# Side-chain edits in a minibinder against a Streptomyces protein

The target was a putative integral membrane protein from Streptomyces.

Target sequence: MELVEGEIHVAPPANGEHEEMVSELSGQARDHRRDLARYTGIGLRVPGASGSGRVIPDLVLAPRGSFADRQEWHDPSPVLLAAEVTSPSTAANDRVRKIRGYARAGIPVYLVVDREAAHIVVCTRPSGDDYRQKTTYKVGDPVPLPEPVGFTLDSGQL

Starting binder sequence: GEEEEEEEEEVEFTDEELDKIEKIAKRVLELLEKGSFEEIRRYLERVFPKELPPYRFRLRKNEPDADGQVSVTISLRPRRFRRRR

Predicted structure:
Amino acid sequence: MELVEGEIHVAPPANGEHEEMVSELSGQARDHRRDLARYTGIGLRVPGASGSGRVIPDLVLAPRGSFADRQEWHDPSPVLLAAEVTSPSTAANDRVRKIRGYARAGIPVYLVVDREAAHIVVCTRPSGDDYRQKTTYKVGDPVPLPEPVGFTLDSGQL
Amino acid sequence: GEEEEEEEEEVEFTDEELDKIEKIAKRVLELLEKGSFEEIRRYLERVFPKELPPYRFRLRKNEPDADGQVSVTISLRPRRFRRRR
């Protein structure tokens, strides 16, 4: 379950196609940044107007050992990248709330893989309630992920 | 009817409240997998006054995604009261 600005979202587990994409994202991160851990189920506390956001991004990159404890919900300060593989049914307001939560958390790179539209959005330079830069790529194109992530995703493999 | 205040609400949950929310969400997932949306509503109506008394809920069935997956959203809002007349 995820909780963003007082909205609890409950969904069945993701399907295999979704998980194949998450697996590929994780593998590419490993190939380029072996110094980072790749979390596929880590819970993050995201600050917001409500103050109580709880999200589980499909992939989180952070320094190894950042979450070596017995807690389920973590301060996002060590997170370098959060990525989500989404289906297109998400309401525009729900997407805005989630972007706001990640930006307020100060997560430097937020990556959205939109499976239906076959595009990837890279959000960078978090500032207040939003990211100052959002760049859209077509799946199949190289997707630069700037510092502190610092590698180019080969989206042709997704 | 009661008038509602129009201000944006700060919703801060305690760790205990978050634990209860997680338990409720797990049960909602079980009911959702059975396709029992009315049972989700009845469950929430029963448990919210007991477990999360400061809050009201509103249940929304989301449109199925492109893969046909159905999800729900539960909006939690603090109870609002007008001053006594």
């Amino acid at each position: 379950m995820e909780l963003v600005e007082g909205e609890i979202h409950v969904a069945p587990p993701a399907n295999g196609e979704h998980e194949e994409m998450v697996s590929e994202l994780s593998g590419q991160a490993r190939d380029h940044r072996r110094d980072l851990a790749r979390y596929t189920g880590i819970g993050l506390r995201v600050p917001g107007a409500s103050g109580s956001g709880r999200v589980i991004p499909d992939l989180v990159l952070a320094p190894r050992g950042s979450f070596a404890d017995r807690q389920e919900w973590h301060d996002p300060s060590p997170v370098l990248l959060a990525a989500e593989v989404t289906s297109p049914s998400t309401a525009a307001n729900d997407r805005v709330r989630k972007i706001r939560g990640y930006a307020r958390a100060g997560i430097p790179v937020y990556l959205v893989v939109d499976r239906e539209a076959a595009h990837i959005v890279v959000c960078t330079r978090p500032s207040g309630d939003d990211y100052r830069q959002k760049t859209t790529y077509k799946v199949g194109d190289p997707v630069p992920l700037p510092e502190p992530v610092g590698f180019t995703l080969d989206s042709g493999q997704l | 009817g009661e008038e509602e205040e129009e201000e944006e609400e700060e919703v801060e949950f305690t760790d205990e409240e978050l634990d209860k929310i997680e338990k409720i969400a797990k049960r909602v997932l079980e009911l959702l997998e059975k396709g029992s949306f009315e049972e989700i509503r009845r469950y929430l109506e029963r448990v919210f006054p007991k477990e999360l008394p400061p809050y009201r809920f509103r249940l929304r069935k989301n449109e199925p995604d492109a893969d046909g997956q159905v999800s729900v959203t539960i909006s939690l809002r603090p109870r609002r009261f007008r001053r006594r007349r």

All structures and binding changes described here were predicted by computation, and none was measured experimentally.

## The binder's loops and second strand

With E33Q, D65S and A66L, the binder was expected to bind just as tightly as the starting design. Binder Leu66 gained packing and a backbone hydrogen bond with target Glu116, but positions 33 and 65 remained peripheral, and binder Glu22 stopped packing against target Trp73. The edits were not kept.

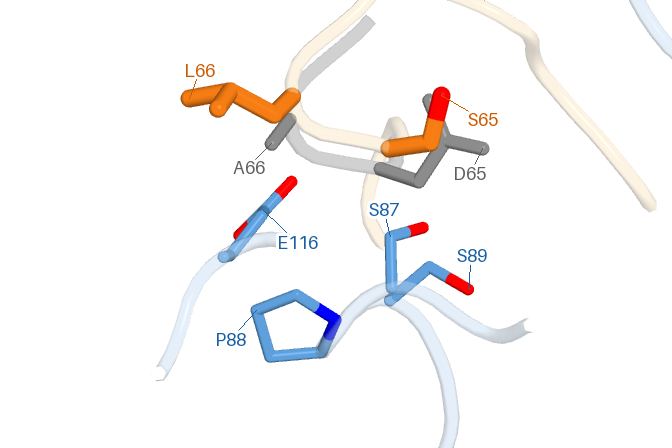
A66L and D65S near target Ser87, Ser89 and Glu116, with old side chains gray, new ones orange and target residues blue. These views use one predicted model apiece and draw its polar contacts as dashes; some don't hold up in repeat predictions, and the text doesn't count them.

Compared with the starting design, the binder carrying E8M, F13M and D65N showed no change in predicted affinity and was set aside. Met13 kept the backbone hydrogen bond to target Ser52 but lost the phenylalanine's packing against Leu3 and Ser52. Binder positions 8 and 65 had little contact before or after.

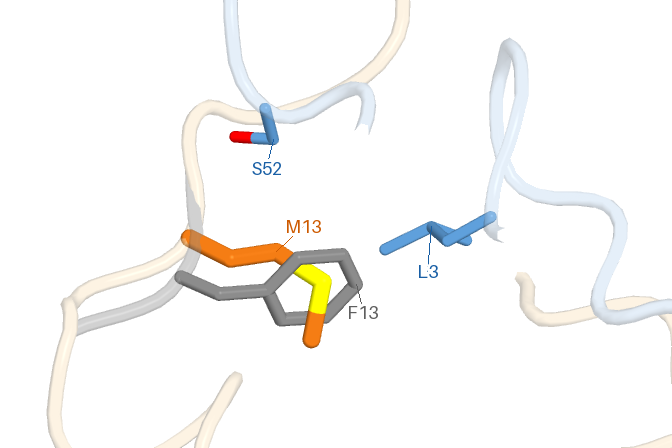
F13M beside target Leu3 and Ser52.

Relative to the starting design, V11I, A66I and S75I made a better predicted binder, which became the best design so far. In the loops, Ile11 formed a backbone hydrogen bond with target Ser50, and Ile66 packed against target Arg115 and Glu116, where alanine had offered little. On the second strand, Ile75 packed against target Glu7 in place of serine's hydrogen bond, while Glu7 switched its salt bridge from binder Arg77 to Arg60. The larger hydrocarbon side chains may have covered the aliphatic stems of these charged residues, although no edit was isolated.

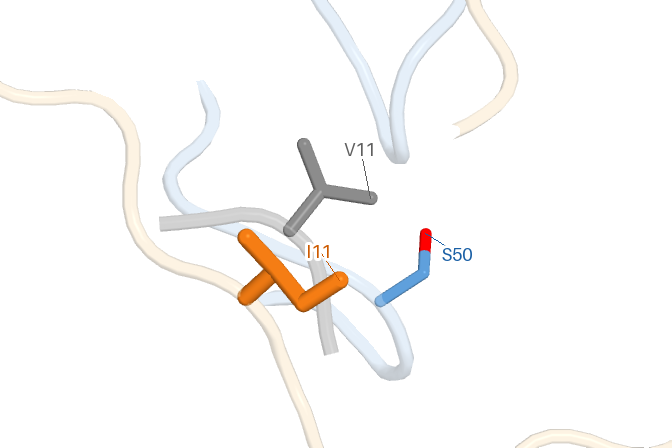
V11I beside target Ser50.

## The second helix and its flanking loops

The E10R, V28A, L29Y mutant was predicted to bind less avidly than the best design so far. Arg10 largely lost the loop's packing against target Ala49 and Ser50. On the helix, Ala28 still met target Val10, and Tyr29 extended from Val10 to Pro13, so a wider footprint did not ensure a gain.

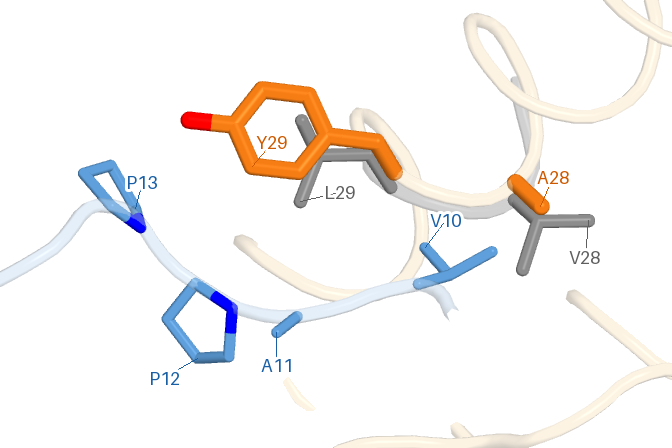
L29Y and V28A beside target Val10, Ala11, Pro12 and Pro13.

With I21V, L29N and R60N, the binder was expected to bind less tightly. Val21 and Asn29 still contacted target Ile8 and Val10, respectively, but offered those hydrophobic residues less nonpolar surface. On the first strand, Asn60 lost arginine's salt bridges to target Glu7 and Asp94. Either effect could have contributed.

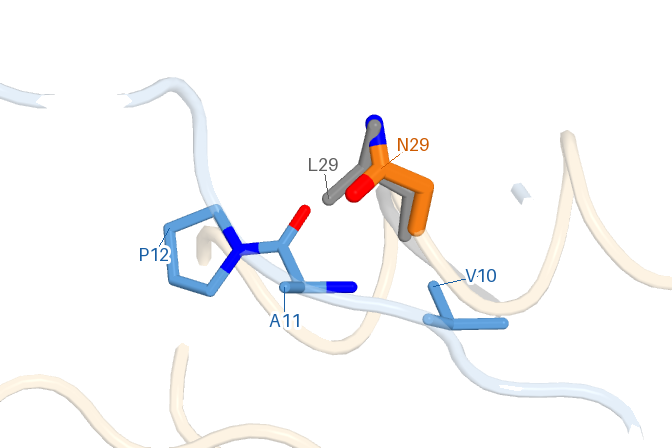
L29N beside target Val10, Ala11 and Pro12.

The binder carrying E10L, L18F and I66V showed no change in computed affinity and was not retained. Leu10 touched target Glu5 and Ala49 instead of Ala49 and Ser50, while Phe18 added target Met1, Leu3 and Trp73 to the helix's contact with Arg54. Val66 still packed against target Arg115 and Glu116 and also reached Ser87, suggesting that a smaller branched side chain sufficed.

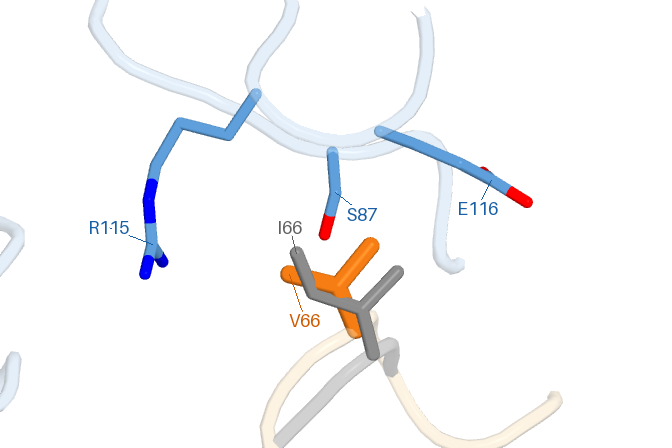
I66V among target Ser87, Arg115 and Glu116.

Relative to the best design so far, E12D, L29I and P64I made a poorer predicted binder. Asp12 and Ile64, at previously peripheral loop positions, gained packing with target Ser50 and a backbone hydrogen bond to Ser89, respectively. Ile29 still met target Val10. Binder Ile66, however, lost its packing against target Glu116, perhaps because removing the proline altered the loop.

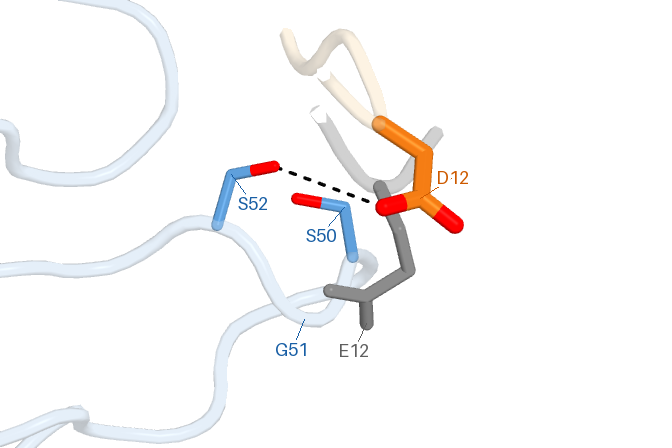
E12D beside target Ser50, Gly51 and Ser52.

The F13Y, E22D, N62H mutant was predicted to bind less avidly. Tyr13 kept target Leu3 but traded Gly6 for Gly51, and His62, like the asparagine, only grazed target His9. Asp22 retained target Met1 but lost glutamate's salt bridge to Arg54 and hydrogen bond to Trp73, plausibly through its shorter reach.

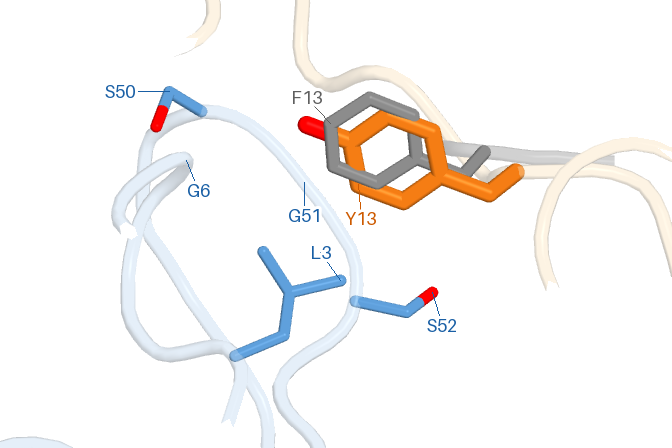
F13Y among target Leu3, Gly6 and Ser50 to Ser52.

## The hairpin loop and adjoining contacts

With I21T, E63N and D65Y, the binder was expected to bind far less tightly. Thr21 placed a polar group near target Ile8, position 63 stayed out of contact, and Tyr65 lost aspartate's packing against target Ser87. Binder Asp67 also lost its hydrogen bond to target Asn15 and salt bridge to Arg115. Since serine and asparagine had been tolerated at 65, the bulky ring may have disturbed the loop between the binder's strands.

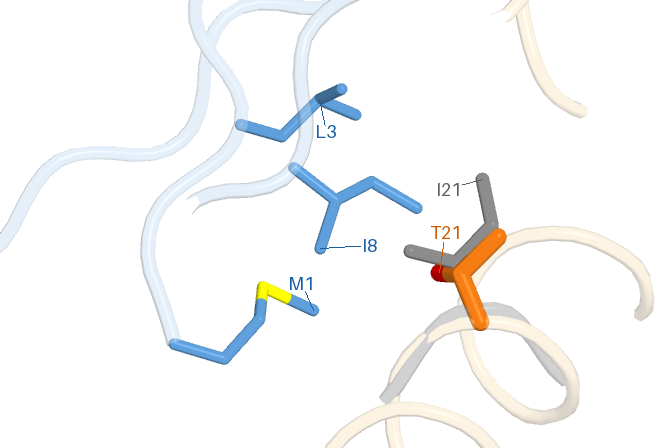
I21T beside target Met1, Leu3 and Ile8.

Compared with the best design so far, the binder carrying L32K, R60M and D67E showed a large loss of predicted affinity. Glu67 preserved the links to target Asn15 and Arg115. Lys32, however, gave up leucine's packing against target Ala11 and Pro12, and neutral Met60 lost both salt bridges, making these two edits the likelier causes.

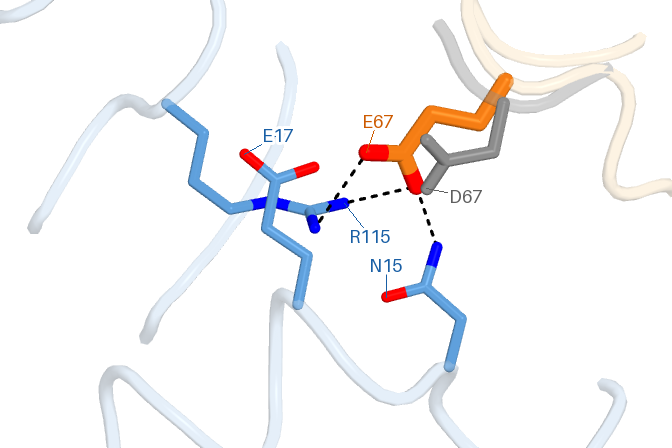
D67E among target Asn15, Glu17 and Arg115.

Together, A25V, S71Y and T73H made a much poorer predicted binder. Val25 added target Val10 to its contact with Met1, Tyr71 added Pro12 to Ala11, and His73 packed against target His9 instead of Glu7. These contacts did not explain the loss, although three larger side chains may have crowded the region where binder and target strands paired.

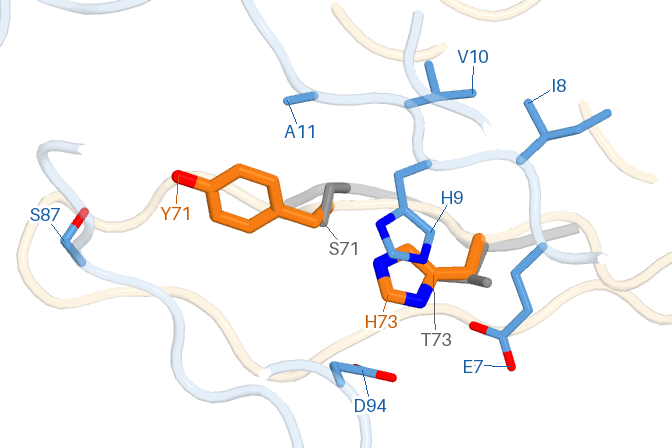
S71Y and T73H along target Glu7 to Ala11, with Ser87 and Asp94.

The E12Y, E63D, I66K mutant was predicted to bind less avidly. Tyr12 and Asp63 only brushed the target. Lys66 kept target Glu116 but lost isoleucine's packing against Arg115, whose positive charge may have disfavored a neighboring lysine.

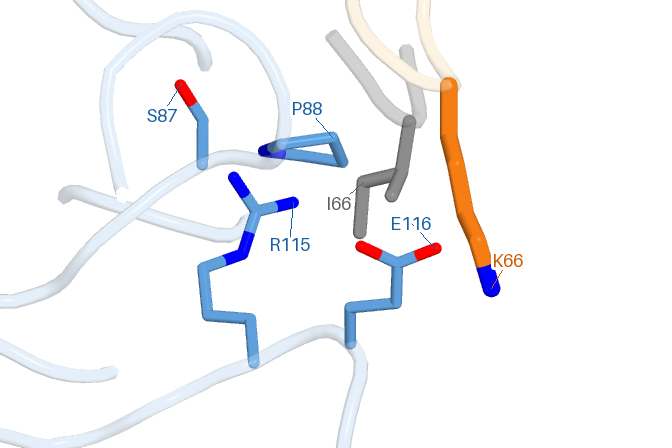
I66K near target Ser87, Pro88, Arg115 and Glu116.

With A25V, I66S and I75T, the binder was expected to bind less tightly. Val25 reached target Ile8 and Val10 as well as Met1, but binder Ile74 lost its packing against Ile8. Thr75 still met target Glu7, whereas Ser66 largely lost Arg115 and Glu116, consistent with a preference for nonpolar bulk at 66.

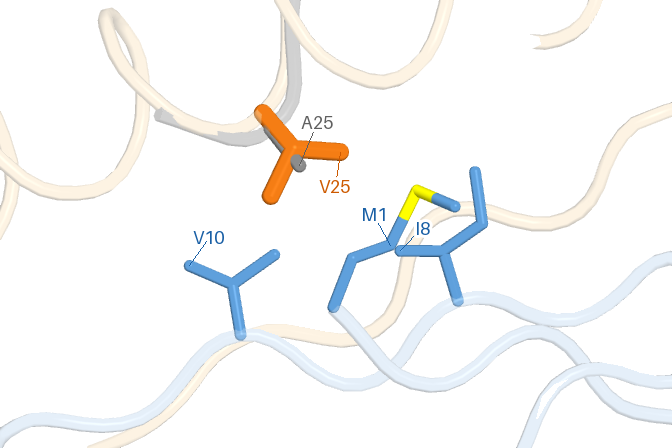
A25V beside target Met1, Ile8 and Val10.

The binder carrying L18M, D67S and I75T showed a loss of computed affinity. Met18 added target Leu3 to Arg54, and Thr75 gained a hydrogen bond to target Glu7. Ser67 kept the hydrogen bond to target Asn15 but could not form a salt bridge with Arg115, a loss that may have outweighed the relief of repulsion from target Glu17.

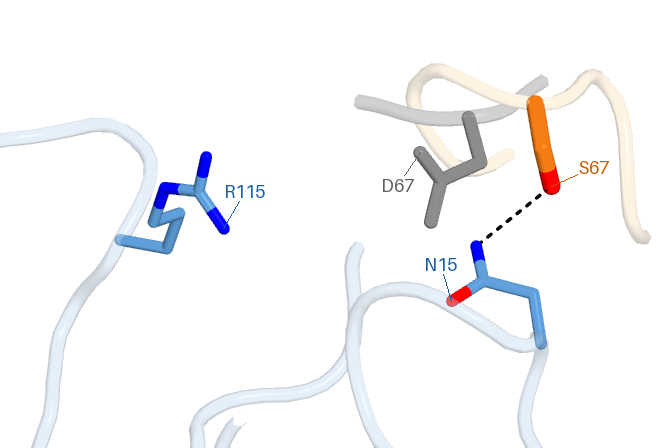
D67S beside target Asn15 and Arg115.

## The first loop and other interface edges

Relative to the best design so far, E5D, E10D and E33L made a better predicted binder, and all three were carried forward. Asp5, in the first helix, had no stable contact, like the glutamate before it. Asp10 shifted its packing from target Ala49 and Ser50 to Gly48 and Ala49 and hydrogen-bonded to the Ala49 backbone. Leu33 gave target Pro12 a nonpolar partner, where glutamate had only grazed Pro13. Binder Glu8 also gained a salt bridge to target Arg97, while Arg60 lost the one to Glu7. The gain could not be assigned to one edit.

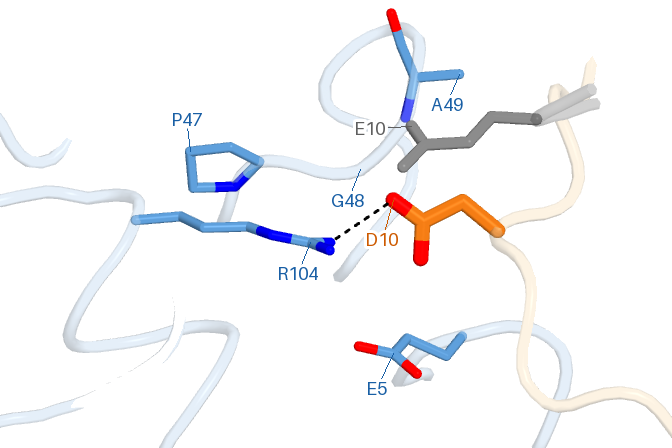
E10D near target Glu5, Gly48, Ala49 and Arg104, with the old binder superimposed on the new pose.

The E8G, D10E, T73N mutant was predicted to bind just as the new best design did, and was not adopted. Gly8 lost both the salt bridge to target Arg97 and the repulsion from Glu5, and Glu10 kept only its packing against target Ala49. Asn73 replaced threonine's packing against target Glu7 with hydrogen bonds to Glu7 and His9, possibly compensating.

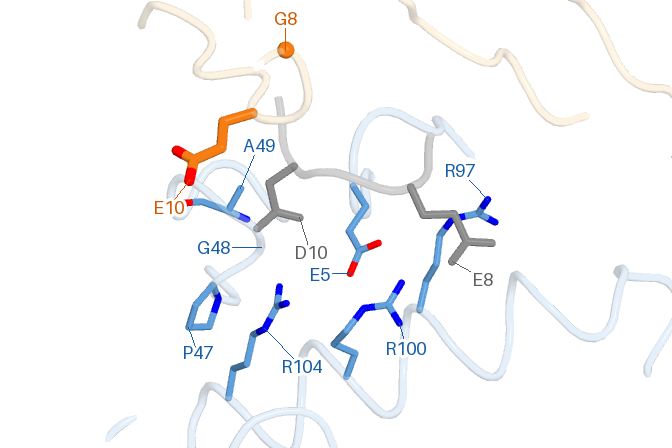
D10E and E8G near target Glu5, Gly48, Ala49 and Arg97.

With E12F, D67Y and L76S, the binder was expected to bind far less tightly, and its pose shifted. Phe12 loosened the contact with target Ser50, and Tyr67 lost target Asn15 and Arg115. Ser76 lost both leucine's packing against target Ile8 and the backbone hydrogen bond to Gly6. Anchors at both ends of the second strand thus disappeared together, which may explain the shift.

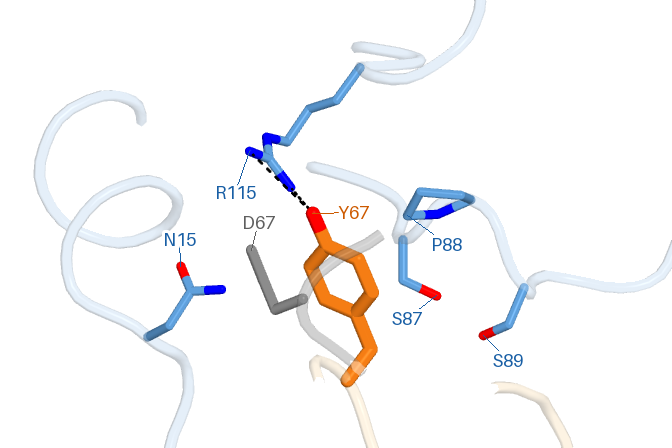
D67Y near target Asn15, Ser87 and Arg115, with the old binder superimposed on the new pose.

The binder carrying D10T, E22A and D67N showed a large loss of predicted affinity. Thr10 kept the hydrogen bond to the target's Ala49 backbone, but Ala22 hardly reached target Met1. Asn67, though similar in shape to aspartate, lost the links to target Asn15 and Arg115, suggesting that charge helped hold this loop.

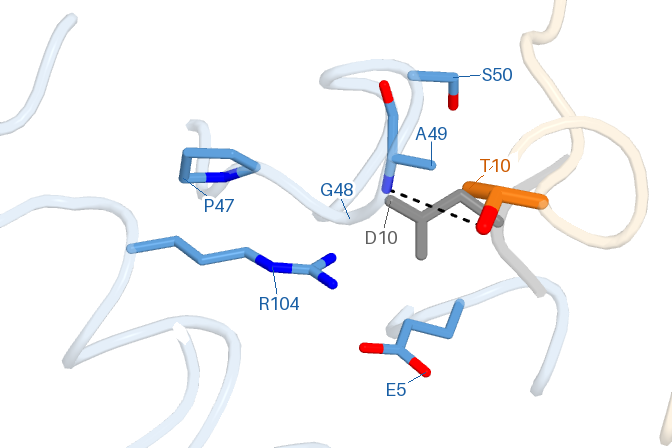
D10T near target Gly48, Ala49 and Ser50.

## Preferences of the target surface

The best design overall carried E5D, E10D, V11I, E33L, A66I and S75I. It was predicted to bind more tightly than the starting design, with a confidently modelled interface.

Final binder sequence: GEEEDEEEEDIEFTDEELDKIEKIAKRVLELLLKGSFEEIRRYLERVFPKELPPYRFRLRKNEPDIDGQVSVTIILRPRRFRRRR

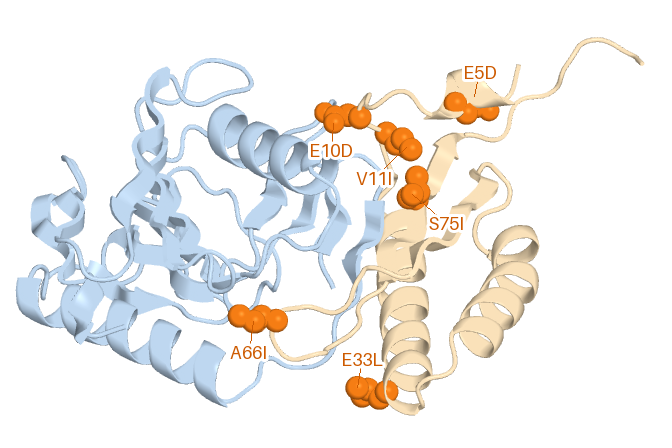
The final complex, with the target pale blue, the binder pale orange and side chains differing from the start shown as orange spheres.

Because edits always came in groups, preferences at single positions remained inferences. The predictions favored a strand in which binder Val72, Ile74 and Leu76 paired with the backbone of target Val10, Ile8 and Gly6, with Ile75 against Glu7. Beside it, they favored a nonpolar helix face, with binder Ile21, Ala25, Val28, Leu29, Leu32 and Leu33 covering target Met1, Ile8 and Val10 to Pro12, and a long side chain at 22 reaching Met1.

Around this core, the predictions favored binder Arg60 for target Asp94, a branched hydrophobic residue at 66 for Arg115 and Glu116, and aspartate at 67 for Asn15 and Arg115. In the first loop, Asp10, Ile11 and Phe13 suited target Gly48 to Ser52 and Leu3, although 10 and 13 tolerated alternatives. The predictions disfavored variants with polar residues at binder positions 21, 29, 32, 66, 75 or 76, a neutral residue at 60, any tested replacement of Asp67, or added bulk at 25, 65 or 71, even when new contacts appeared.